# Substitutions in a minibinder against a GreA/GreB C-terminal domain protein

The target is a transcription elongation factor GreA/GreB C-terminal domain-containing protein from Opitutae: MSTNNIYISKEDYNLLNHLLLGLSTKIDTVFRLRAELTRAIVLNESEVPDEAIGLGSHVEIEDLETGEREAYTLTLPAQSDFDQGRLSILTPIGAGLLGYEEGDEIEWPTPGGIRRIRVLSVSRRSSAEVATQQTHTTV

The starting minibinder has 65 residues: MKKGETKKEFLERLRRFSDHQYGPGFYDQQEKKFEKMSEEELERLYKENDGDLSLTLDYVKEEIQ

Predicted complex (target, then binder):
């Protein structure tokens, strides 16, 4: 797992804090995301590196154990659809990707073993696309 | 559940998700719980978790118990 701090936009930071407010820390990804957000470097949208993964980002990854390449759009839970490649931020992979950049290698433990991946490419979504994916922030 | 999705289709989707995110065999440990639930109970669980399959799997809750 990378030891670098993550970069996250103010908008994503606020959305994620509101999402997590109503969720139990007994859920492993919720616990980990709260910890990541506590140490995150929060930037204005214009200051976030173009390669940094955020909500709405399209990300291509390579699983370092299997060699499989996968592509996802990182979303809030309400917009998720695994079969369509829309990966919830609350999944192990989704939570592990937030705030990292192209070229980063990430690992985290799962019940099935340690997942090790490499971020191959990141395309941040336009503001219009992020807006269409918005969820209730009070949940 | 997605519009028009049957219980069988939903549980197959949940298994694929679980196998991908948590590795093979993890869903099998929980399968009886989900199979015993009615469509109405599954729909309520899914809705209560905002349609999030990770939350629906209750993976972390089972490890704590």
């Amino acid at each position: 797992m990378s030891t670098n701090n993550i970069y996250i936009s103010k908008e994503d930071y606020n959305l994620l804090n509101h999402l997590l407010l109503g969720l139990s820390t007994k859920i492993d990804t919720v616990f980990r995301l709260r910890a990541e957000l506590t140490r995150a470097i929060v930037l204005n949208e214009s200051e976030v590196p173009d390669e940094a993964i955020g909500l709405g980002s399209h990300v291509e990854i390579e699983d370092l154990e299997t060699g499989e390449r996968e592509a996802y759009t990182l979303t809030l839970p309400a917009q998720s659809d695994f079969d369509q490649g829309r990966l919830s931020i609350l999944t192990p992979i989704g939570a592990g990707l937030l705030g990292y950049e192209e070229g980063d290698e990430i690992e985290w433990p799962t019940p099935g073993g340690i997942r090790r991946i490499r971020v191959l490419s990141v395309s941040r979504r336009s503001s219009a696309e992020v807006a269409t994916q918005q969820t209730h922030t009070t949940v | 559940m997605k519009k028009g999705e049957t219980k069988k289709e939903f549980l197959e989707r949940l298994r694929r998700f679980s196998d991908h995110q948590y590795g093979p065999g993890f869903y099998d440990q929980q399968e009886k719980k989900f199979e015993k639930m009615s469509e109405e109970e599954l729909e309520r669980l899914y809705k209560e978790n905002d349609g999030d399959l990770s939350l629906t799997l209750d993976y972390v809750k089972e490890e704590i118990q």

The site spans the target's loop around Ile27, its stretch from Pro77 to Ile93, and strands bearing Glu70 and Arg115. All structures and binding changes here are computed, not measured.

Each mutant is built on the reference, the best design so far. Substituted residues belong to the binder, and the residues they touch belong to the target.

## Helices 1 and 4

Q: The starting design has no reliable pose, so its contacts are unknown. Does Phe17Leu + Lys33Ala + Ser54Phe strengthen or weaken the complex?

A: It is predicted to strengthen it, and becomes the reference. Leu17 meets Phe82, Phe54 lies against Leu90, Thr91 and Pro92, and Ala33 has no steady partner. Burying nonpolar surface probably helps, though no substitution is isolated.

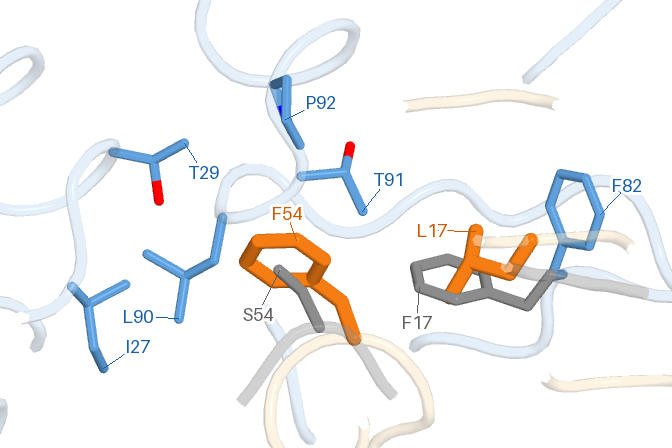
Ser54Phe and Phe17Leu near the target's Phe82, Leu90 and Pro92, with old side chains gray, new ones orange and target residues blue. In every panel, a dashed line is a polar contact in that particular model; the text counts only contacts that most of the models share.

Q: Gln21 touches Thr91, Pro92 and Ile93, hydrogen-bonding to the Ile93 backbone, while Glu62 grazes Lys26. Is Gln21Met + Glu62Ile positive, negative or null for affinity?

A: Negative, by prediction. Met21 keeps the packing but loses the hydrogen bond, a plausible cost. Ile62 finds no steady partner, and the binder's Tyr22 leaves the target's Pro92.

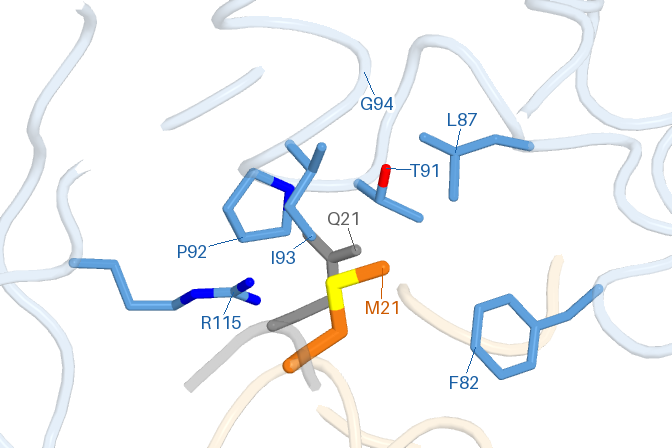
Gln21Met beside the target's Thr91, Pro92 and Ile93.

Q: Asp58 rests against Ile27. Is binding lost with Gln21Met + Asp58Ser + Glu62Ile?

A: No, a gain is predicted, and this becomes the reference. Ser58 still touches Ile27, Met21 adds Phe82, and Ile62 reaches Lys26 and Ile27. Only Asp58Ser distinguishes this mutant from the previous one, so it makes the difference here, perhaps by removing a charge from beside nonpolar Ile27.

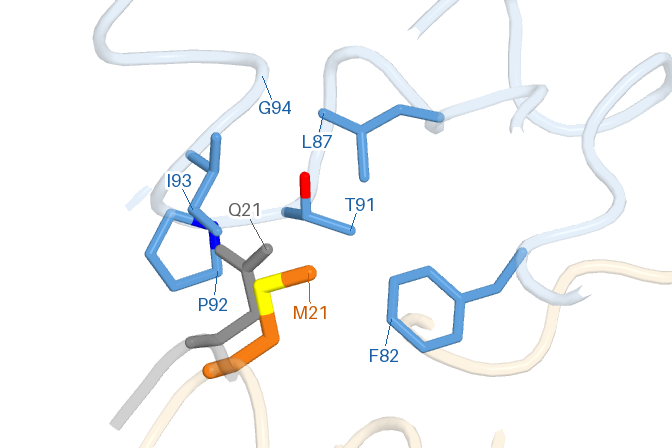
Gln21Met with the target's Phe82, Thr91, Pro92 and Ile93.

Q: His20 hydrogen-bonds to Glu70 and Tyr72 and touches Phe82; Asp50 contacts Ala78. Would His20Arg + Asp50Glu compromise the binder's hold?

A: Unlikely; the modelled hold tightens, and both substitutions are kept. Arg20 forms salt bridges with Asp63 and Glu70 and touches Phe82 and Ile93, while Glu50 only brushes Pro77 and Ala78. The charge pairing probably outweighs repulsion from the target's nearby Arg115.

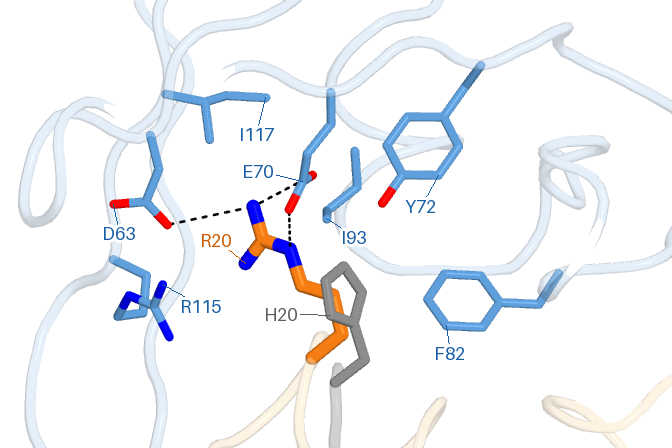
His20Arg among the target's Asp63, Glu70 and Arg115.

## The surface around the target's Phe82 and Pro92

Q: Arg13 touches Asp83, Leu17 touches Phe82, and Phe54 covers Leu90 to Pro92. Quick check on Arg13Tyr + Leu17His + Phe54Val: gain, loss or wash?

A: A large predicted loss, with no dependable pose. Two nonpolar contacts may suffer together, since histidine is more polar than leucine and valine is much smaller than phenylalanine.

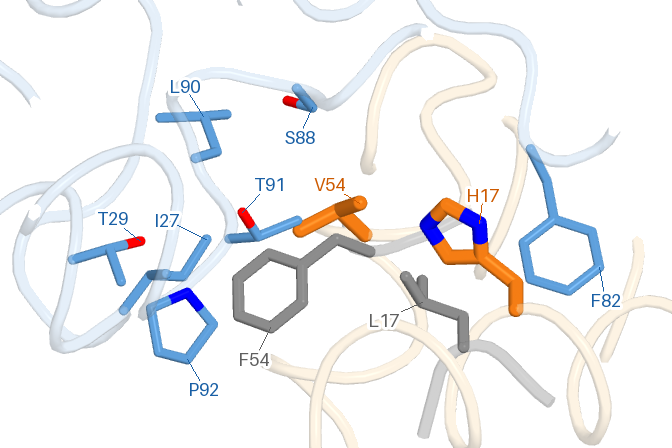
Phe54Val and Leu17His near the target's Phe82, Leu90 and Pro92.

Q: Met21 lies along Thr91 to Ile93, with a backbone hydrogen bond to Trp108, beside the patch that Phe54 covers. True or false: Met21Leu + Phe54Ser changes binding very little.

A: False; predicted binding deteriorates sharply, and the placement becomes uncertain. Small, polar serine presumably cannot replace the ring, though branched Leu21 may also fit poorly.

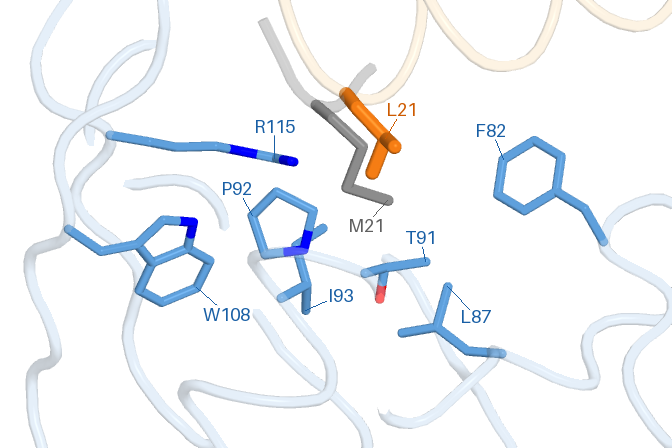
Met21Leu near the target's Thr91, Ile93 and Trp108.

Q: Lys2 forms a salt bridge with Asp81, while Met21 and Phe54 share Thr91 and Pro92. Does Lys2Arg + Met21Leu + Phe54Asp strengthen or weaken the complex?

A: It weakens the modelled complex greatly, leaving no trustworthy pose. Arg2 conserves the charge, so suspicion falls on Leu21 and especially Asp54, whose carboxylate would be costly to bury.

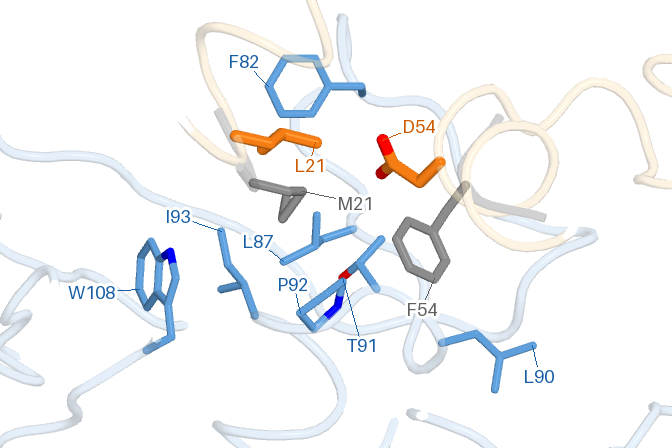
Met21Leu and Phe54Asp by the target's Leu90, Thr91 and Pro92.

Q: Glu50 skims Pro77 and Ala78; Leu55 nestles against Leu23 and Leu90. How does Glu50Thr + Leu55Gly rate for affinity?

A: Strongly negative in the prediction, with no settled pose. Gly55 is the likelier cause, since glycine removes the nonpolar side chain and tends to loosen helices.

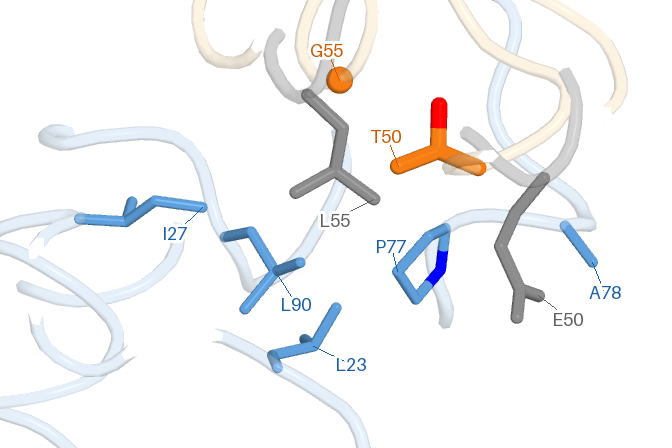
Glu50Thr and Leu55Gly, laid onto the reference pose, near the target's Leu23, Pro77 and Leu90.

Q: Arg20 pairs with Asp63 and Glu70, and Phe54 sits over Leu90 to Pro92. Is binding lost with Arg20Lys + Phe54Val?

A: Yes, predicted binding declines steeply. Lys20 pairs with Glu68 and Glu70, and Val54 keeps the ring's neighbors, but the binder's Asp52 loses its hydrogen bond to Ser80. Valine may touch the same residues while filling too little space.

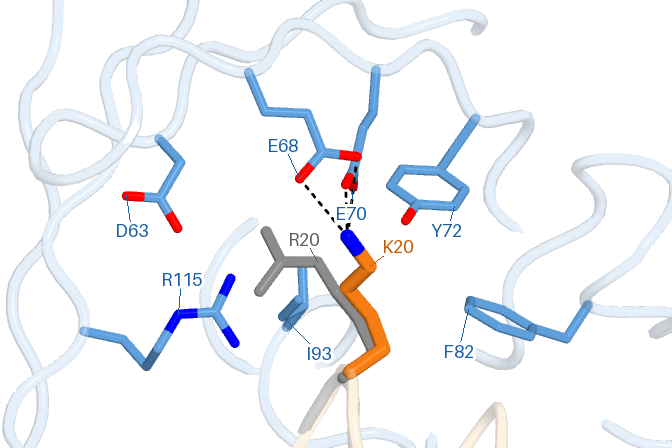
Arg20Lys near the target's Asp63, Glu68 and Glu70.

## The binder's loops and neighboring helices

Q: Lys2 pairs with Asp81, Tyr22 leans on Pro92, and Glu50 brushes Pro77 and Ala78. Would Lys2Arg + Tyr22Leu + Glu50Phe compromise the hold?

A: Yes, the computed hold loosens. Arg2 adds a salt bridge to Asp83 and Phe50 reaches Val139, but Leu22 only grazes Pro92, Thr110 and Pro111. Losing an aromatic face against proline may be the cost, along with Arg20 slipping from Asp63 and Ile93.

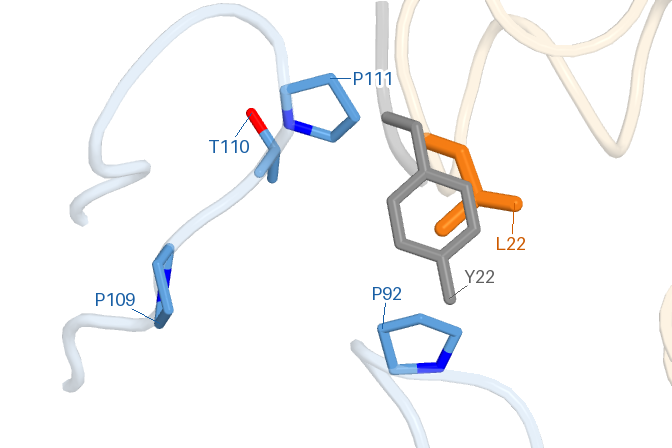
Tyr22Leu beside the target's Pro92, Thr110 and Pro111.

Q: Asp52 hydrogen-bonds to Ser80 and Ser88, while Phe54 and Leu55 both contact Leu90. Is Asp52Ser + Phe54His + Leu55Ala a gain, loss or wash?

A: A heavy predicted loss, with no credible pose. Shortening Asp52 probably breaks its hydrogen bonds, while His54 and Ala55 offer less nonpolar surface. Their shares cannot be separated.

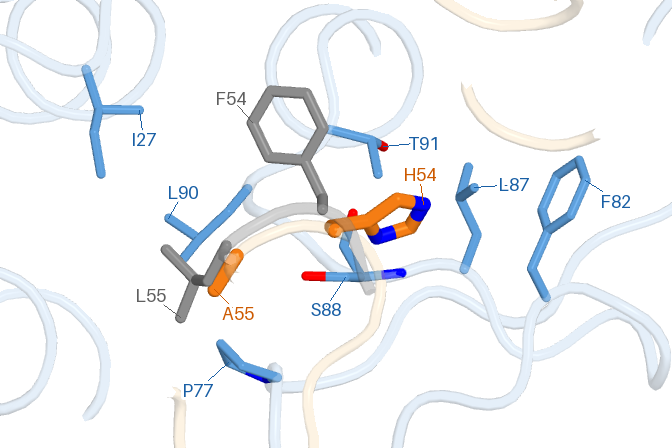
Phe54His and Leu55Ala, overlaid on the reference pose, near the target's Pro77, Leu90 and Thr91.

Q: Arg13 contacts Asp83, Leu17 contacts Phe82, and Ile62 contacts Lys26 and Ile27. True or false: Arg13His + Leu17Val + Ile62Trp hardly changes binding.

A: False; modelled binding falls a long way, and no clear pose emerges. His13 gives up most of the charge, Val17 may not reach Phe82, and Trp62 may crowd the target's loop.

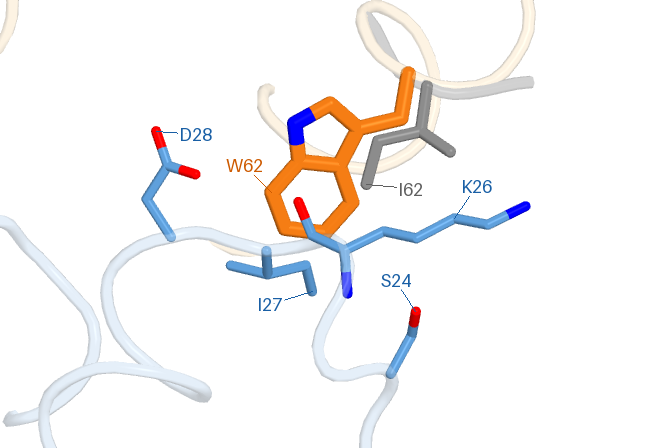
Ile62Trp, superimposed on the reference pose, beside the target's Lys26 and Ile27.

Q: Leu17 touches Phe82, Arg20 bridges to Asp63 and Glu70, and Glu50 skims Pro77 and Ala78. Does Leu17Phe + Arg20Lys + Glu50Asp strengthen or weaken the complex?

A: It is expected to weaken it. Phe17 adds Thr91, Lys20 pairs with Glu68 and Glu70 but leaves Ile93, and Asp50 touches Ala78. The binder's Asp52 loses its hydrogen bond to Ser88. The bulkier Phe17 might disturb the fit.

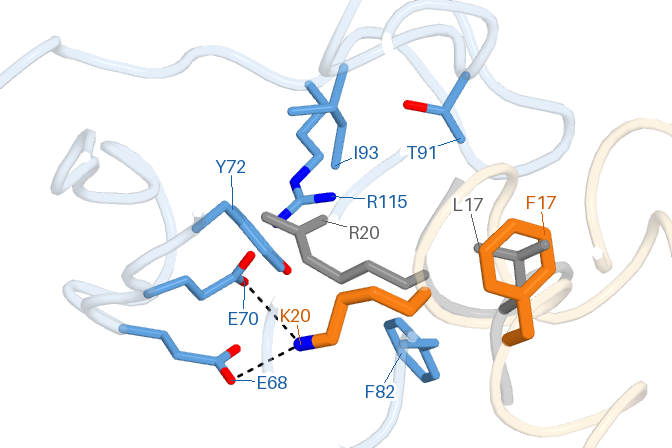
Arg20Lys and Leu17Phe near the target's Glu68, Glu70 and Phe82.

## The target's Ile27 loop and acidic strand

Q: Lys61 makes glancing contact with Asp28. Is Lys61Met positive, negative or null for affinity?

A: Positive, according to the prediction, and it enters the reference. Met61 has no steady partner, so its contacts do not explain the gain. The effect may be indirect: the binder's Tyr59 now hydrogen-bonds to the Ser24 backbone, and Glu50 settles against Ala78.

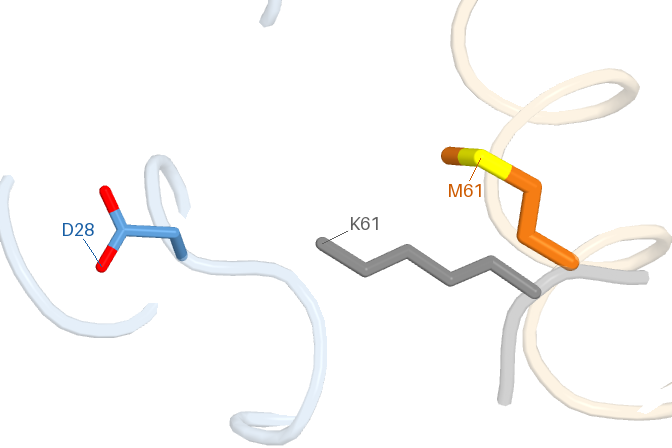
Lys61Met near the target's Asp28.

Q: Arg20 now pairs with Glu68 and Glu70, close to the like-charged Arg115; Gln30 has no steady contact. Is binding lost with Arg20Lys + Gln30Ala?

A: No, predicted binding improves, and both are carried forward. Lys20 retains the salt bridges and the Phe82 and Ile93 contacts, without the close approach of charge to Arg115. Relieved repulsion may help, as may helix-favoring Ala30, which stays off the target. This also points to Val54 and Phe17 as likelier culprits in the earlier Lys20 mutants.

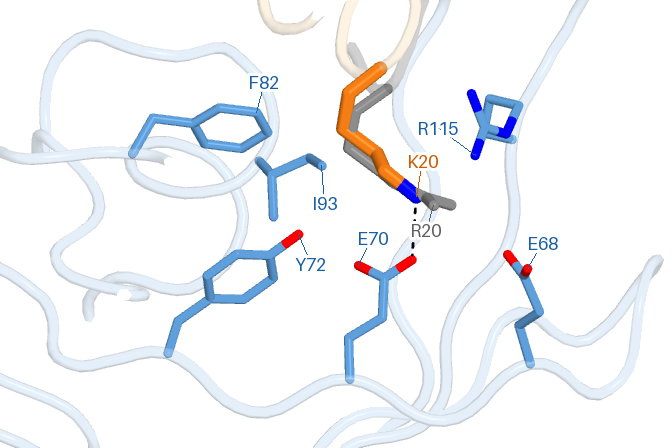
Arg20Lys with the target's Glu68, Glu70 and Arg115.

Q: Leu17 meets Phe82, Glu50 meets Ala78, and Ile62 meets Lys26. Would Leu17Phe + Glu50Ala + Ile62Leu compromise the hold?

A: Yes, a weaker hold is predicted. Phe17 adds Thr91, Ala50 adds Pro77 and Leu62 keeps Lys26, yet the binder's Lys20 leaves Ile93. That also happened in the earlier mutant containing Phe17, suggesting that the ring displaces its neighbor.

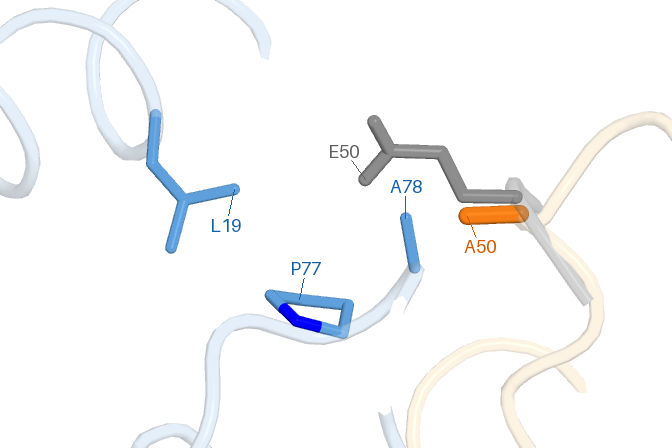
Glu50Ala beside the target's Pro77 and Ala78.

Q: Lys32 has no steady partner, while Phe54 spans Ile27, Leu90, Thr91 and Pro92. Gain, loss or wash for Lys32Glu + Phe54Leu?

A: A large computed loss. Glu32 stays clear of the target, and Leu54 retains only Thr91. Nonpolar character alone seems insufficient here without the ring's breadth.

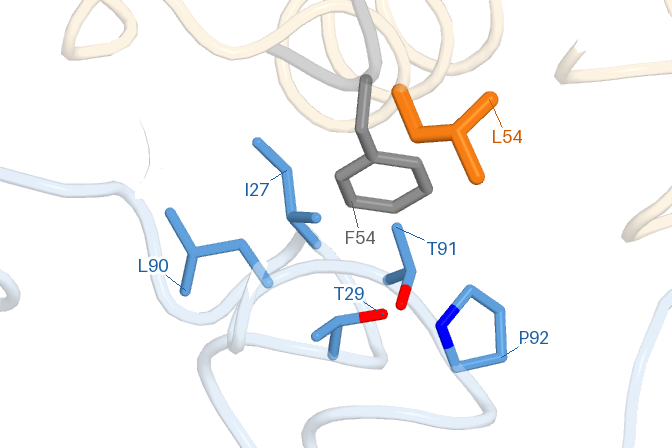
Phe54Leu amid the target's Ile27, Leu90, Thr91 and Pro92.

## What the target wants

The best design is the reference produced by Arg20Lys + Gln30Ala, with a confident modelled interface and far better predicted binding than the start: MKKGETKKEFLERLRRLSDKMYGPGFYDQAEKAFEKMSEEELERLYKENEGDLFLTLSYVMIEIQ

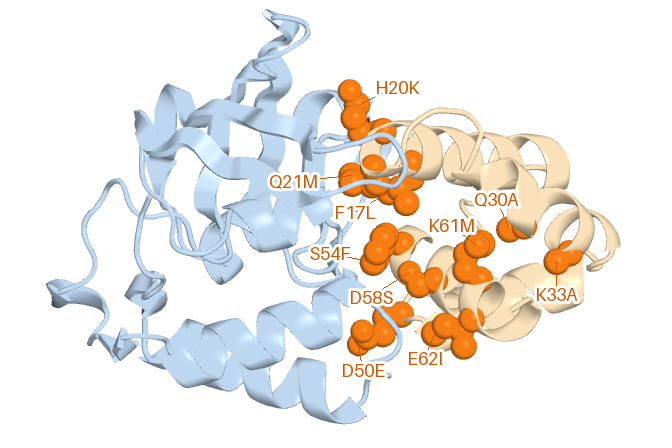
The whole final complex, with the target pale blue, the binder pale orange and side chains differing from the start as orange spheres.

The predictions favor a nonpolar center: binder Phe54 across the target's Ile27 and Leu90 to Pro92, Leu55 against Leu23 and Leu90, Leu17 against Phe82, Met21 along Thr91 to Ile93, and aromatic Tyr22 against Pro92 and Pro111. Beside the target's Ile27, small neutral Ser58 is preferred to aspartate.

Around that center, they favor positive binder side chains facing target acids: Lys20 at Glu68 and Glu70, Lys2 at Asp81, and Arg13 and Arg16 at Asp83. The binder's Asp52 and Tyr59 supply hydrogen bonds to the target's Ser80 and Ser24 backbone.

The predictions disfavor smaller or polar replacements for Phe54, shrinking Leu55, and exchanging Leu17 for phenylalanine, valine or histidine. These substitutions all came with others, so the evidence is firmest at position 54, where every mutant that gives up phenylalanine fares far worse.